Mutating a nanobody against a helix-turn-helix transcriptional regulator from the Terrabacteria group

Target, a helix-turn-helix transcriptional regulator, possibly one domain of it: MTNSKQINIYNVIGKNIKKYRKEKGFTQRKLAETLLLSESFIAKLESDTYQTISIDTLEQIAIFLNVDITNFFDKSIVEEKKELVMS
Starting nanobody, numbered sequentially along the chain: QVQLVESGGGLVQAGGSLRLSCAASGNFKNVVYAGWYRQTPGSQRELVATILNPNRGGAGNTNYVDSVKGRFTISGDNAKNTVYLQMSSLKPEDTAVYYCNLVTADSESGKLQDYWGQGTQVTVSS

Computed backbone of the complex, before any changes:
Amino acid sequence: MTNSKQINIYNVIGKNIKKYRKEKGFTQRKLAETLLLSESFIAKLESDTYQTISIDTLEQIAIFLNVDITNFFDKSIVEEKKELVMS
Amino acid sequence: QVQLVESGGGLVQAGGSLRLSCAASGNFKNVVYAGWYRQTPGSQRELVATILNPNRGGAGNTNYVDSVKGRFTISGDNAKNTVYLQMSSLKPEDTAVYYCNLVTADSESGKLQDYWGQGTQVTVSS
């Protein structure tokens, strides 16, 4: 019996996209417009809902945000947060 | 600081052609995205065409809204840091103010910077 939570890869991708989009200073609307995607698609992709994305679309997002596509697969973005003691 | 210089708009008869240019000046080196947008009075600004990594050339990184596919072509000129919109088979509904948008990656900080032109009028008479 396991008590582990399965990691949804699309939630990993979406949360990393959100991280880098915000670091680069762009809104969901700007990201969607630049790639001819709907703002609703970006919002769902970045949320906890289930939203798939093609590799081609993911590559276009990586190019626009000027990040390596492999950064979107960093699972630490969805690992359980522990409240960190600030040193 | 990067400045955008737009040119190429004007009055043209339906069926005609125009080429819009958007030249970046200043410290601009690394364009990662360019887009052409258009706006008519009373409407929201509409995306028309996009190109990713225009300074690298090559096909496959362009997108167009359906209403302009086959008539408009976006392209980049690596040597001039300039993005073009070639408009052919123009229709009266293409009448709008056209805006250029560039996003650059700052070579020192890596930060992305978003630049907009002031717009150029395209008027297509029937």

Everything below, structures and outcomes alike, comes from computer prediction; no experiment has tested any of it.

What happens if the binder's CDR1 takes the mutation valine 32 to asparagine? The predicted effect is neutral, and the working design stays as it is. In the starting nanobody, Val32 packs against the target's Asn66. In the variant, the Asn32 side chain forms a hydrogen bond to the backbone of the target's Ile63 instead. A likely reading is that one modest contact replaces another: a greasy side chain beside a polar residue gives way to a polar one that finds a polar partner.

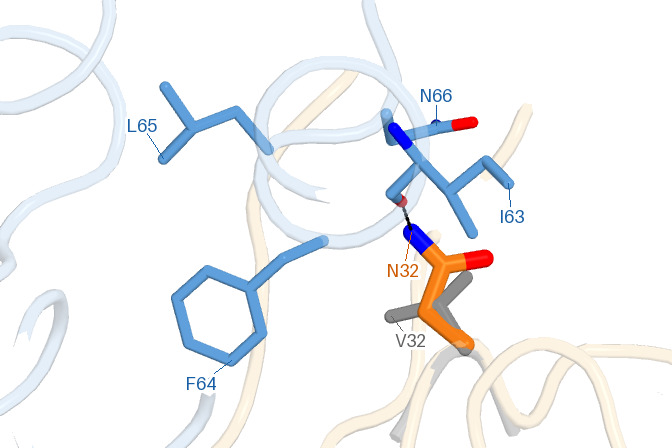
Close-up of valine 32 to asparagine, with the old side chain gray, the new one orange and the target's Ile63, Phe64, Leu65 and Asn66 blue. Dashes in these pictures mark polar contacts in a single prediction; the text follows the consensus of the predictions, so the two can differ.

Does the same mutation do more in company? The next variant combines valine 32 to asparagine with glycine 58 to tyrosine in CDR2 and glycine 110 to asparagine in CDR3. Again the modelled interface is essentially unchanged, and none of the three is kept. Asn32 hydrogen-bonds to the backbone of the target's Ile63 and Phe64. Tyr58, like the glycine before it, has no steady contact with the target, and residue 110 only grazes the target's Lys24 before and after. The additions seem to bring little that the target can feel.

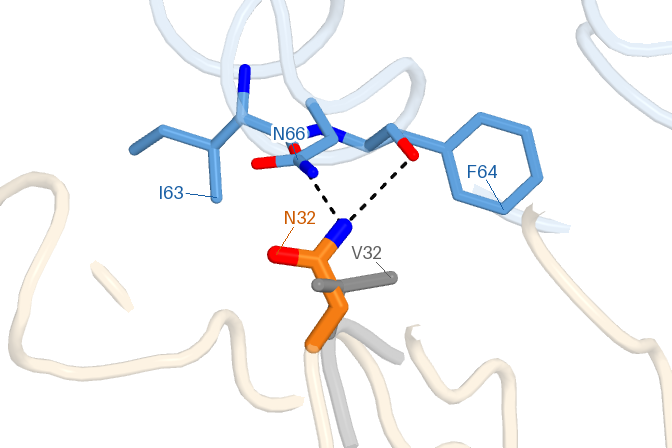
Close-up of valine 32 to asparagine in the triple variant, with the target's Ile63, Phe64 and Asn66.

And glycine 58 to tyrosine alone, on the unchanged starting nanobody? Its predicted effect is neutral too, so the working design remains the starting one. Tyrosine brings a large aromatic ring where glycine has no side chain at all, yet neither makes a steady contact with the target. Size and aromaticity can probably help only where there is a surface within reach.

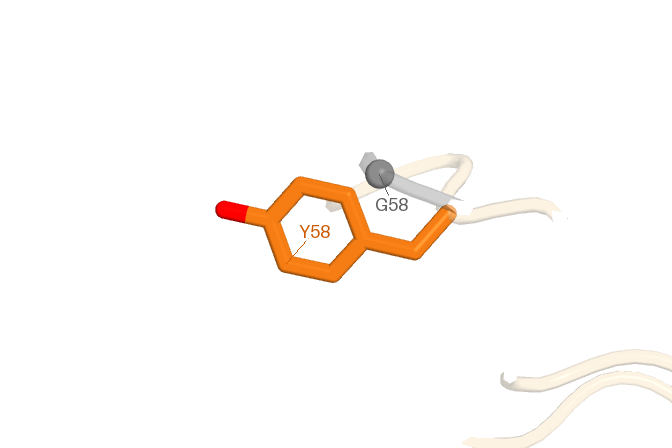
Close-up of glycine 58 to tyrosine, where no target residue is close enough to be drawn.

Suppose valine 32 to asparagine and glycine 110 to asparagine are now joined by tyrosine 33 to serine, also in CDR1. This variant is predicted to improve binding, and all three mutations are carried forward. Asn32 hydrogen-bonds to the backbone of the target's Phe64. Tyr33 had packed on the target's Thr34 and Phe64; the much smaller Ser33 keeps only Phe64. Elsewhere, the binder's Tyr37 now packs on Glu33, Thr50 hydrogen-bonds to the backbone of Thr34, and Asn63 hydrogen-bonds to Gln60. Perhaps the smaller side chain at 33 lets the neighboring loops settle closer, but the serine was not tried alone, so the credit stays shared.

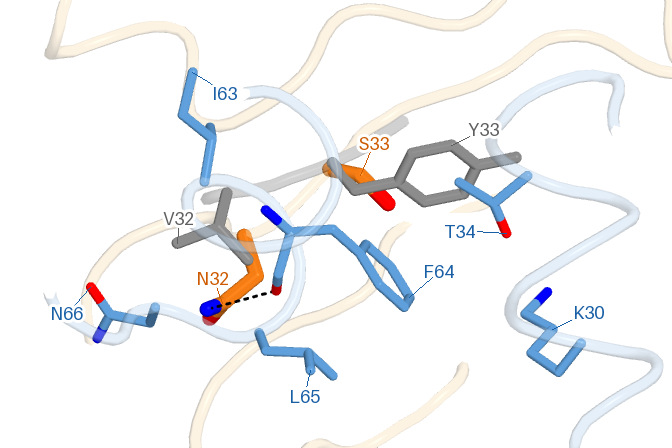
Close-up of valine 32 to asparagine and tyrosine 33 to serine, with the target's Lys30, Thr34, Ile63, Phe64, Leu65 and Asn66.

On this new working design, what does leucine 112 to proline do in CDR3? It is computed to be favorable, and it is kept. Leu112 packs on the target's Lys24 and Phe26; Pro112 does the same and also reaches Gly25. Further away, Asn32 gains packing on Phe26, and the Asn53 side chain gains hydrogen bonds to the backbone of Ile63 and to Asn66. Thr50 loses its packing on Thr34, and Val103 loses Phe64. The direct change is small, so the benefit may come mostly through these shifts, with a less bulky residue at 112 permitting them.

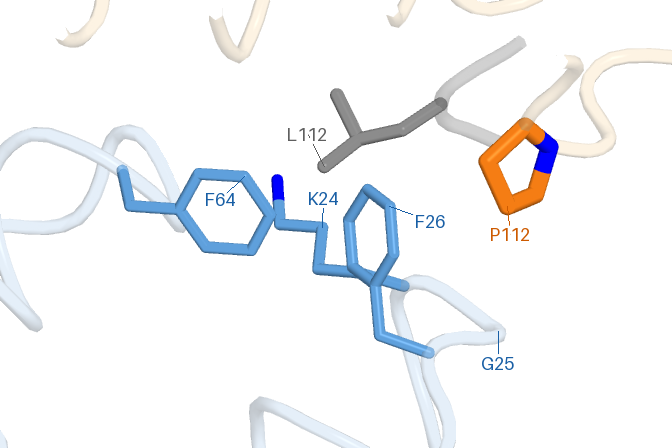
Close-up of leucine 112 to proline, with the target's Lys24, Gly25, Phe26 and Phe64.

Is the proline ring itself essential? The test is proline 112 to glycine, and the modelled interface neither improves nor deteriorates noticeably, so proline stays. Pro112's packing on the target's Lys24, Gly25 and Phe26 is gone, and a hydrogen bond between the backbones of Gly112 and Lys24 takes its place. Thr50 regains Thr34, Val103 regains Phe64 and Ala105 packs on Lys24, while the backbone of Thr62 loses its hydrogen bond to Gln60. The gains and losses plausibly offset each other, which suggests that this spot does not depend on a side chain.

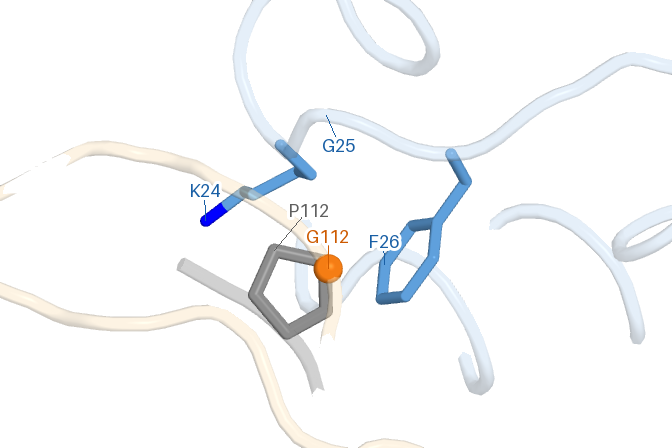
Close-up of proline 112 to glycine, with the target's Lys24, Gly25 and Phe26.

Glycine 58 to tyrosine made no difference on the starting nanobody. Does it on the present working design? This time the predicted effect is positive, and Tyr58 is carried forward. The glycine had no steady contact, whereas the tyrosine now packs on the target's Ile63. In exchange, Arg56 loses its packing on Ile63 and Pro112 its packing on Lys24. An aromatic ring against a greasy isoleucine is a natural match, and the difference from the earlier attempt is probably that the ring now has something to rest on.

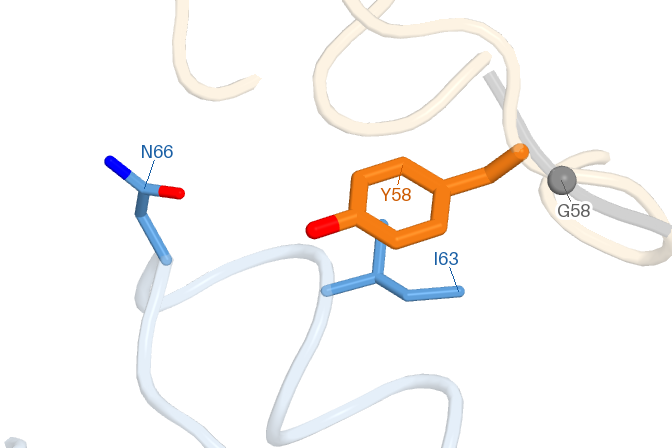
Close-up of glycine 58 to tyrosine on the later working design, with the target's Ile63 and Asn66.

What of reversing a charge in CDR3, with glutamate 108 to arginine? It is computed to be neither favorable nor unfavorable, and the glutamate stays. Neither residue has a steady contact with the target. Thr50 regains its packing on Thr34, without visible benefit. A charge that meets no partner can be expected to matter little.

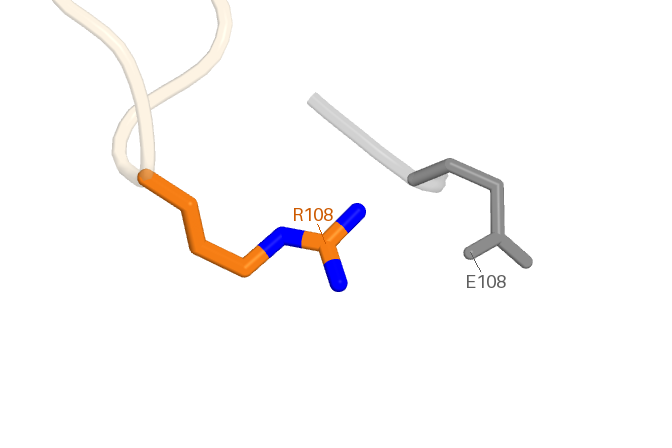
Close-up of glutamate 108 to arginine, the old binder laid onto the new pose, with no target residue close enough to be drawn.

Next come three mutations at once: lysine 29 to tyrosine in CDR1, with threonine 104 to glutamine and alanine 105 to leucine in CDR3. What is their joint effect? Together they are predicted to impair binding, and the working design is unchanged. None of the original residues has a steady contact with the target, and of the new ones only Leu105 gains one, packing on Phe26. Meanwhile Ser33 loses Phe64, Asn53 loses its hydrogen bond to Asn66, and the backbone of Thr62 loses its hydrogen bond to Gln60. The new greasy contact apparently does not pay for the polar ones lost, though which mutation is to blame cannot be told.

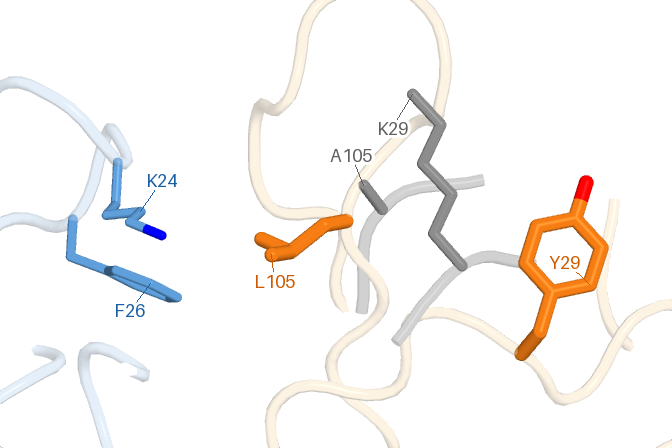
Close-up of lysine 29 to tyrosine and alanine 105 to leucine, with the target's Lys24 and Phe26.

Could position 33 use a greasier side chain, as in serine 33 to valine? The modelled interface deteriorates, and serine is retained. On contacts alone this is surprising: Ser33 packs on the target's Phe64, while Val33 packs on both Thr34 and Phe64, and Leu52 gains Ile63. The contacts do not explain the result. One possibility is that the extra bulk, or the loss of the hydroxyl, costs something that a list of contacts misses.

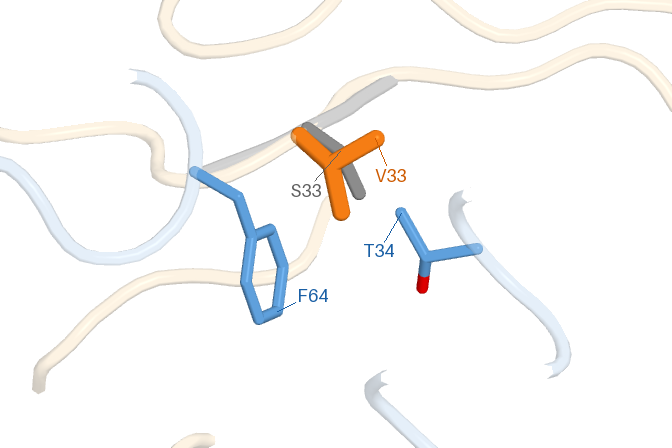
Close-up of serine 33 to valine, with the target's Thr34 and Phe64.

And alanine 59 to threonine, next to Tyr58 in CDR2? The predicted effect is neutral, so alanine stays. Ala59 only brushes the target's Ile63, and Thr59 has no steady contact. Thr50 gains packing on Thr34. With so little at stake to begin with, little seems to be lost.

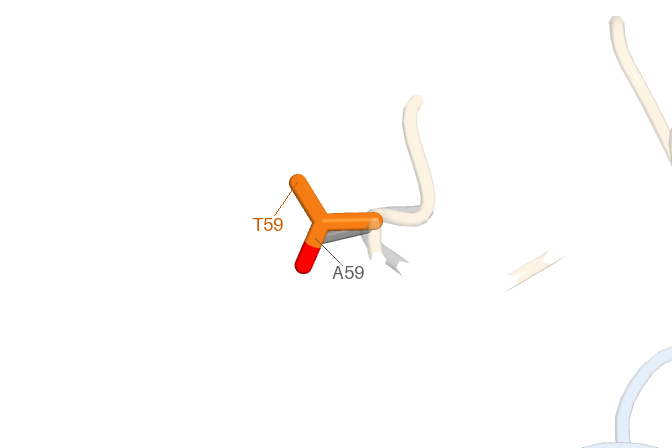
Close-up of alanine 59 to threonine, where no target residue is close enough to be drawn.

Now take a residue with much more to lose: asparagine 53 to valine, in CDR2. This variant is computed to be strongly unfavorable, and it is not kept. Asn53 packs on the target's Ile63, and its side chain hydrogen-bonds both to the backbone of Ile63 and to Asn66. Val53 merely skims Ile63. Asn61 also loses its packing on Ile63, and the backbone of Thr62 its hydrogen bond to Gln60; Thr50's new packing on Thr34 is scant compensation. Valine's side chain cannot hydrogen-bond, which is the likely root of the loss.

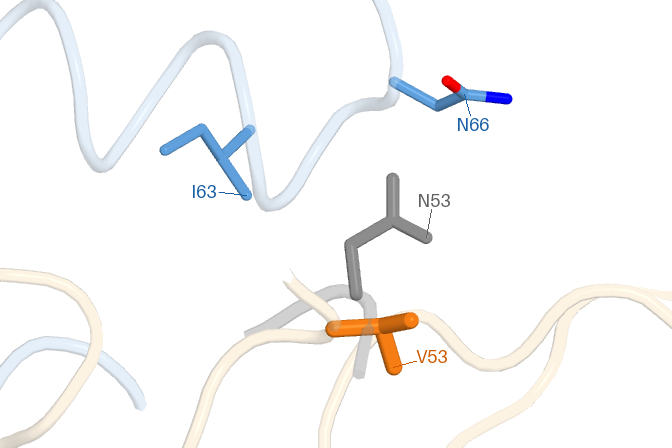
Close-up of asparagine 53 to valine, with the target's Ile63 and Asn66.

What if asparagine 32 to glutamine, serine 33 to alanine and tyrosine 58 to threonine are made together? The predicted effect is negative, and the working design keeps all three of its residues. Gln32 still packs on the target's Phe26 and Phe64 but loses the hydrogen bond to the Phe64 backbone. Ala33 keeps Phe64. Thr58 hardly meets Ile63, where Tyr58 packed well. Arg56 makes up some ground, packing on Ile63 and hydrogen-bonding to the backbone of Ala62. The lost hydrogen bond and the lost ring are both plausible causes, but the variant cannot separate them.

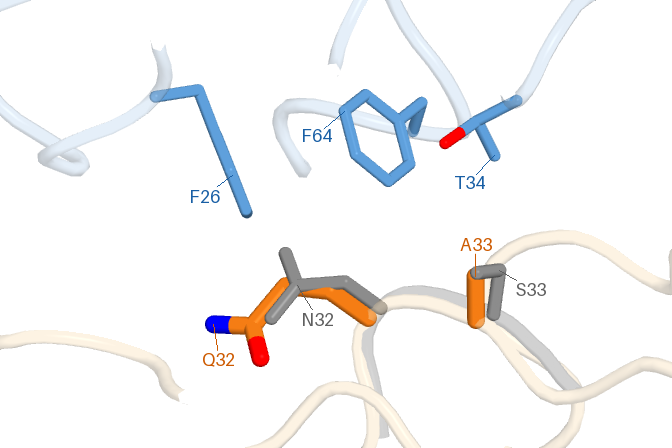
Close-up of asparagine 32 to glutamine and serine 33 to alanine, with the target's Phe26, Thr34 and Phe64.

How does the interface take threonine 50 to arginine and leucine 52 to tyrosine in CDR2, with aspartate 114 to phenylalanine in CDR3? Very badly: the variant is predicted to impair binding severely, and it is set aside. The model settles on no reliable placement, so there are no new contacts to read. What was at risk is clear, though. Thr50 hydrogen-bonds to the backbone of the target's Thr34, Leu52 packs on Leu35, Gln60 and Phe64, and Asp114 forms a salt bridge with Lys30. Phenylalanine, for one, has no charge to offer that lysine, but the blame remains shared.

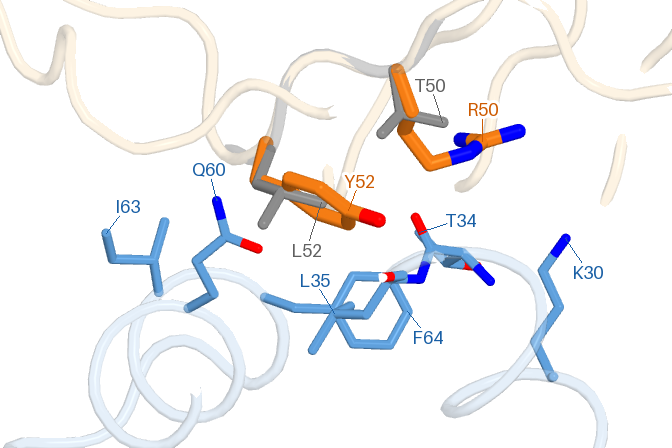
Close-up of threonine 50 to arginine and leucine 52 to tyrosine, laid onto the earlier design's pose, with the target's Lys30, Thr34, Leu35, Gln60, Ile63 and Phe64.

Can position 52 be examined alone, with leucine 52 to threonine? It can, and the variant is computed to be unfavorable, so leucine stays. Thr52 keeps the target's Phe64 but gives up Leu35 and Gln60. Ser33 loses Phe64, and Asn53 loses both its packing on Ile63 and its hydrogen bond to Asn66. Thr50 gains Thr34, and Tyr58 gains a hydrogen bond to Asn66. Threonine is smaller and more polar than leucine, so it probably fills this greasy patch less well.

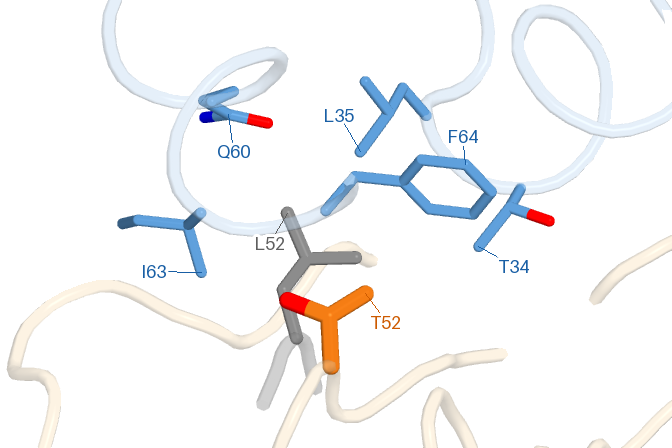
Close-up of leucine 52 to threonine, with the target's Thr34, Leu35, Gln60, Ile63 and Phe64.

Last, what follows from serine 33 to tyrosine, tyrosine 58 to asparagine and valine 103 to glutamine? The modelled interface deteriorates drastically, and nothing is carried forward. Once more the model finds no dependable placement. Before the change, Ser33 packs on the target's Phe64, Tyr58 on Ile63, and Val103 on Phe26 and Lys30. Trading greasy surface for polar side chains at 58 and 103 may well contribute, but no single mutation can be held responsible.

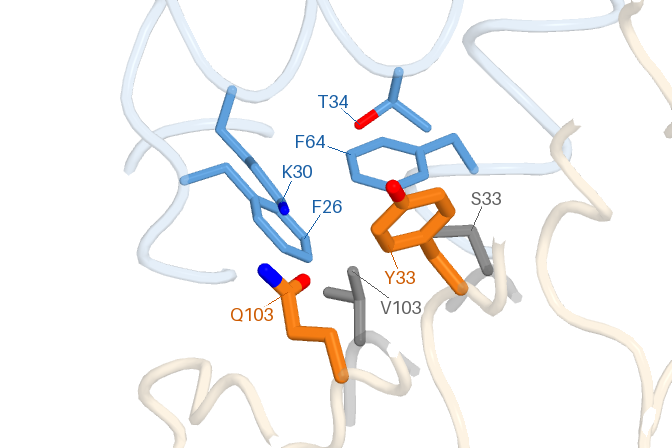
Close-up of serine 33 to tyrosine and valine 103 to glutamine, with the target's Phe26, Lys30, Thr34 and Phe64.

The best design is therefore the one reached with glycine 58 to tyrosine. It carries valine 32 to asparagine, tyrosine 33 to serine, glycine 58 to tyrosine, glycine 110 to asparagine and leucine 112 to proline, and it is predicted to be far better than the starting nanobody, with moderate confidence in its interface.

Final nanobody: QVQLVESGGGLVQAGGSLRLSCAASGNFKNVNSAGWYRQTPGSQRELVATILNPNRGYAGNTNYVDSVKGRFTISGDNAKNTVYLQMSSLKPEDTAVYYCNLVTADSESNKPQDYWGQGTQVTVSS

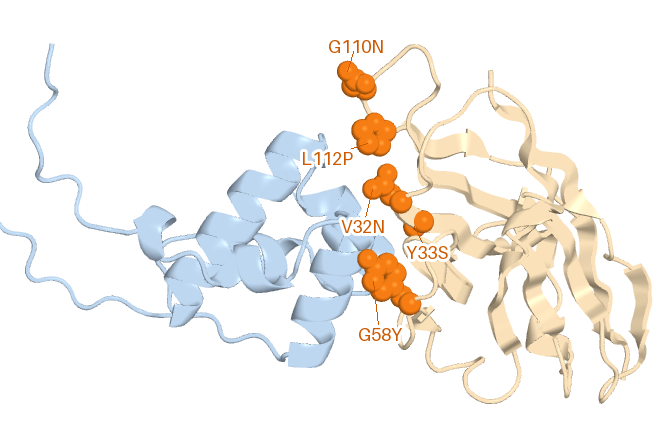
The whole final complex, target pale blue and binder pale orange, with the side chains that differ from the start shown as orange spheres.

What, then, does this target want from a binder? The predictions favor a CDR2 that combines greasy and polar contacts. Position 52 wants a leucine against Leu35, Gln60 and Phe64; threonine alone is worse there. Position 53 wants an asparagine that can hydrogen-bond around Ile63 and Asn66, and swapping it for valine is the most damaging single mutation tried. Position 58 suits a tyrosine packing on Ile63, but only once the surrounding interface lets the ring reach it.

In CDR1, asparagine at 32 offers a hydrogen bond to the Phe64 backbone, though alone it changed little on the starting nanobody. Serine looks best at 33: valine alone is worse, while the evidence against alanine and tyrosine comes from combined variants. In CDR3, proline and glycine do about equally well at 112, and proline is better than leucine. Keeping Thr50 near Thr34, Val103 against Phe26 and Asp114 beside Lys30 is sensible, but these positions were changed only in groups, so their separate worth is unproven.

Things to avoid are greasy replacements where a side chain already hydrogen-bonds, as at 53, and polar ones where leucine fills a greasy patch, as at 52. An added contact is no guarantee either, as valine at 33 shows. Positions that hardly touch the target, such as 59 and 108, offer little to gain from the mutations tried.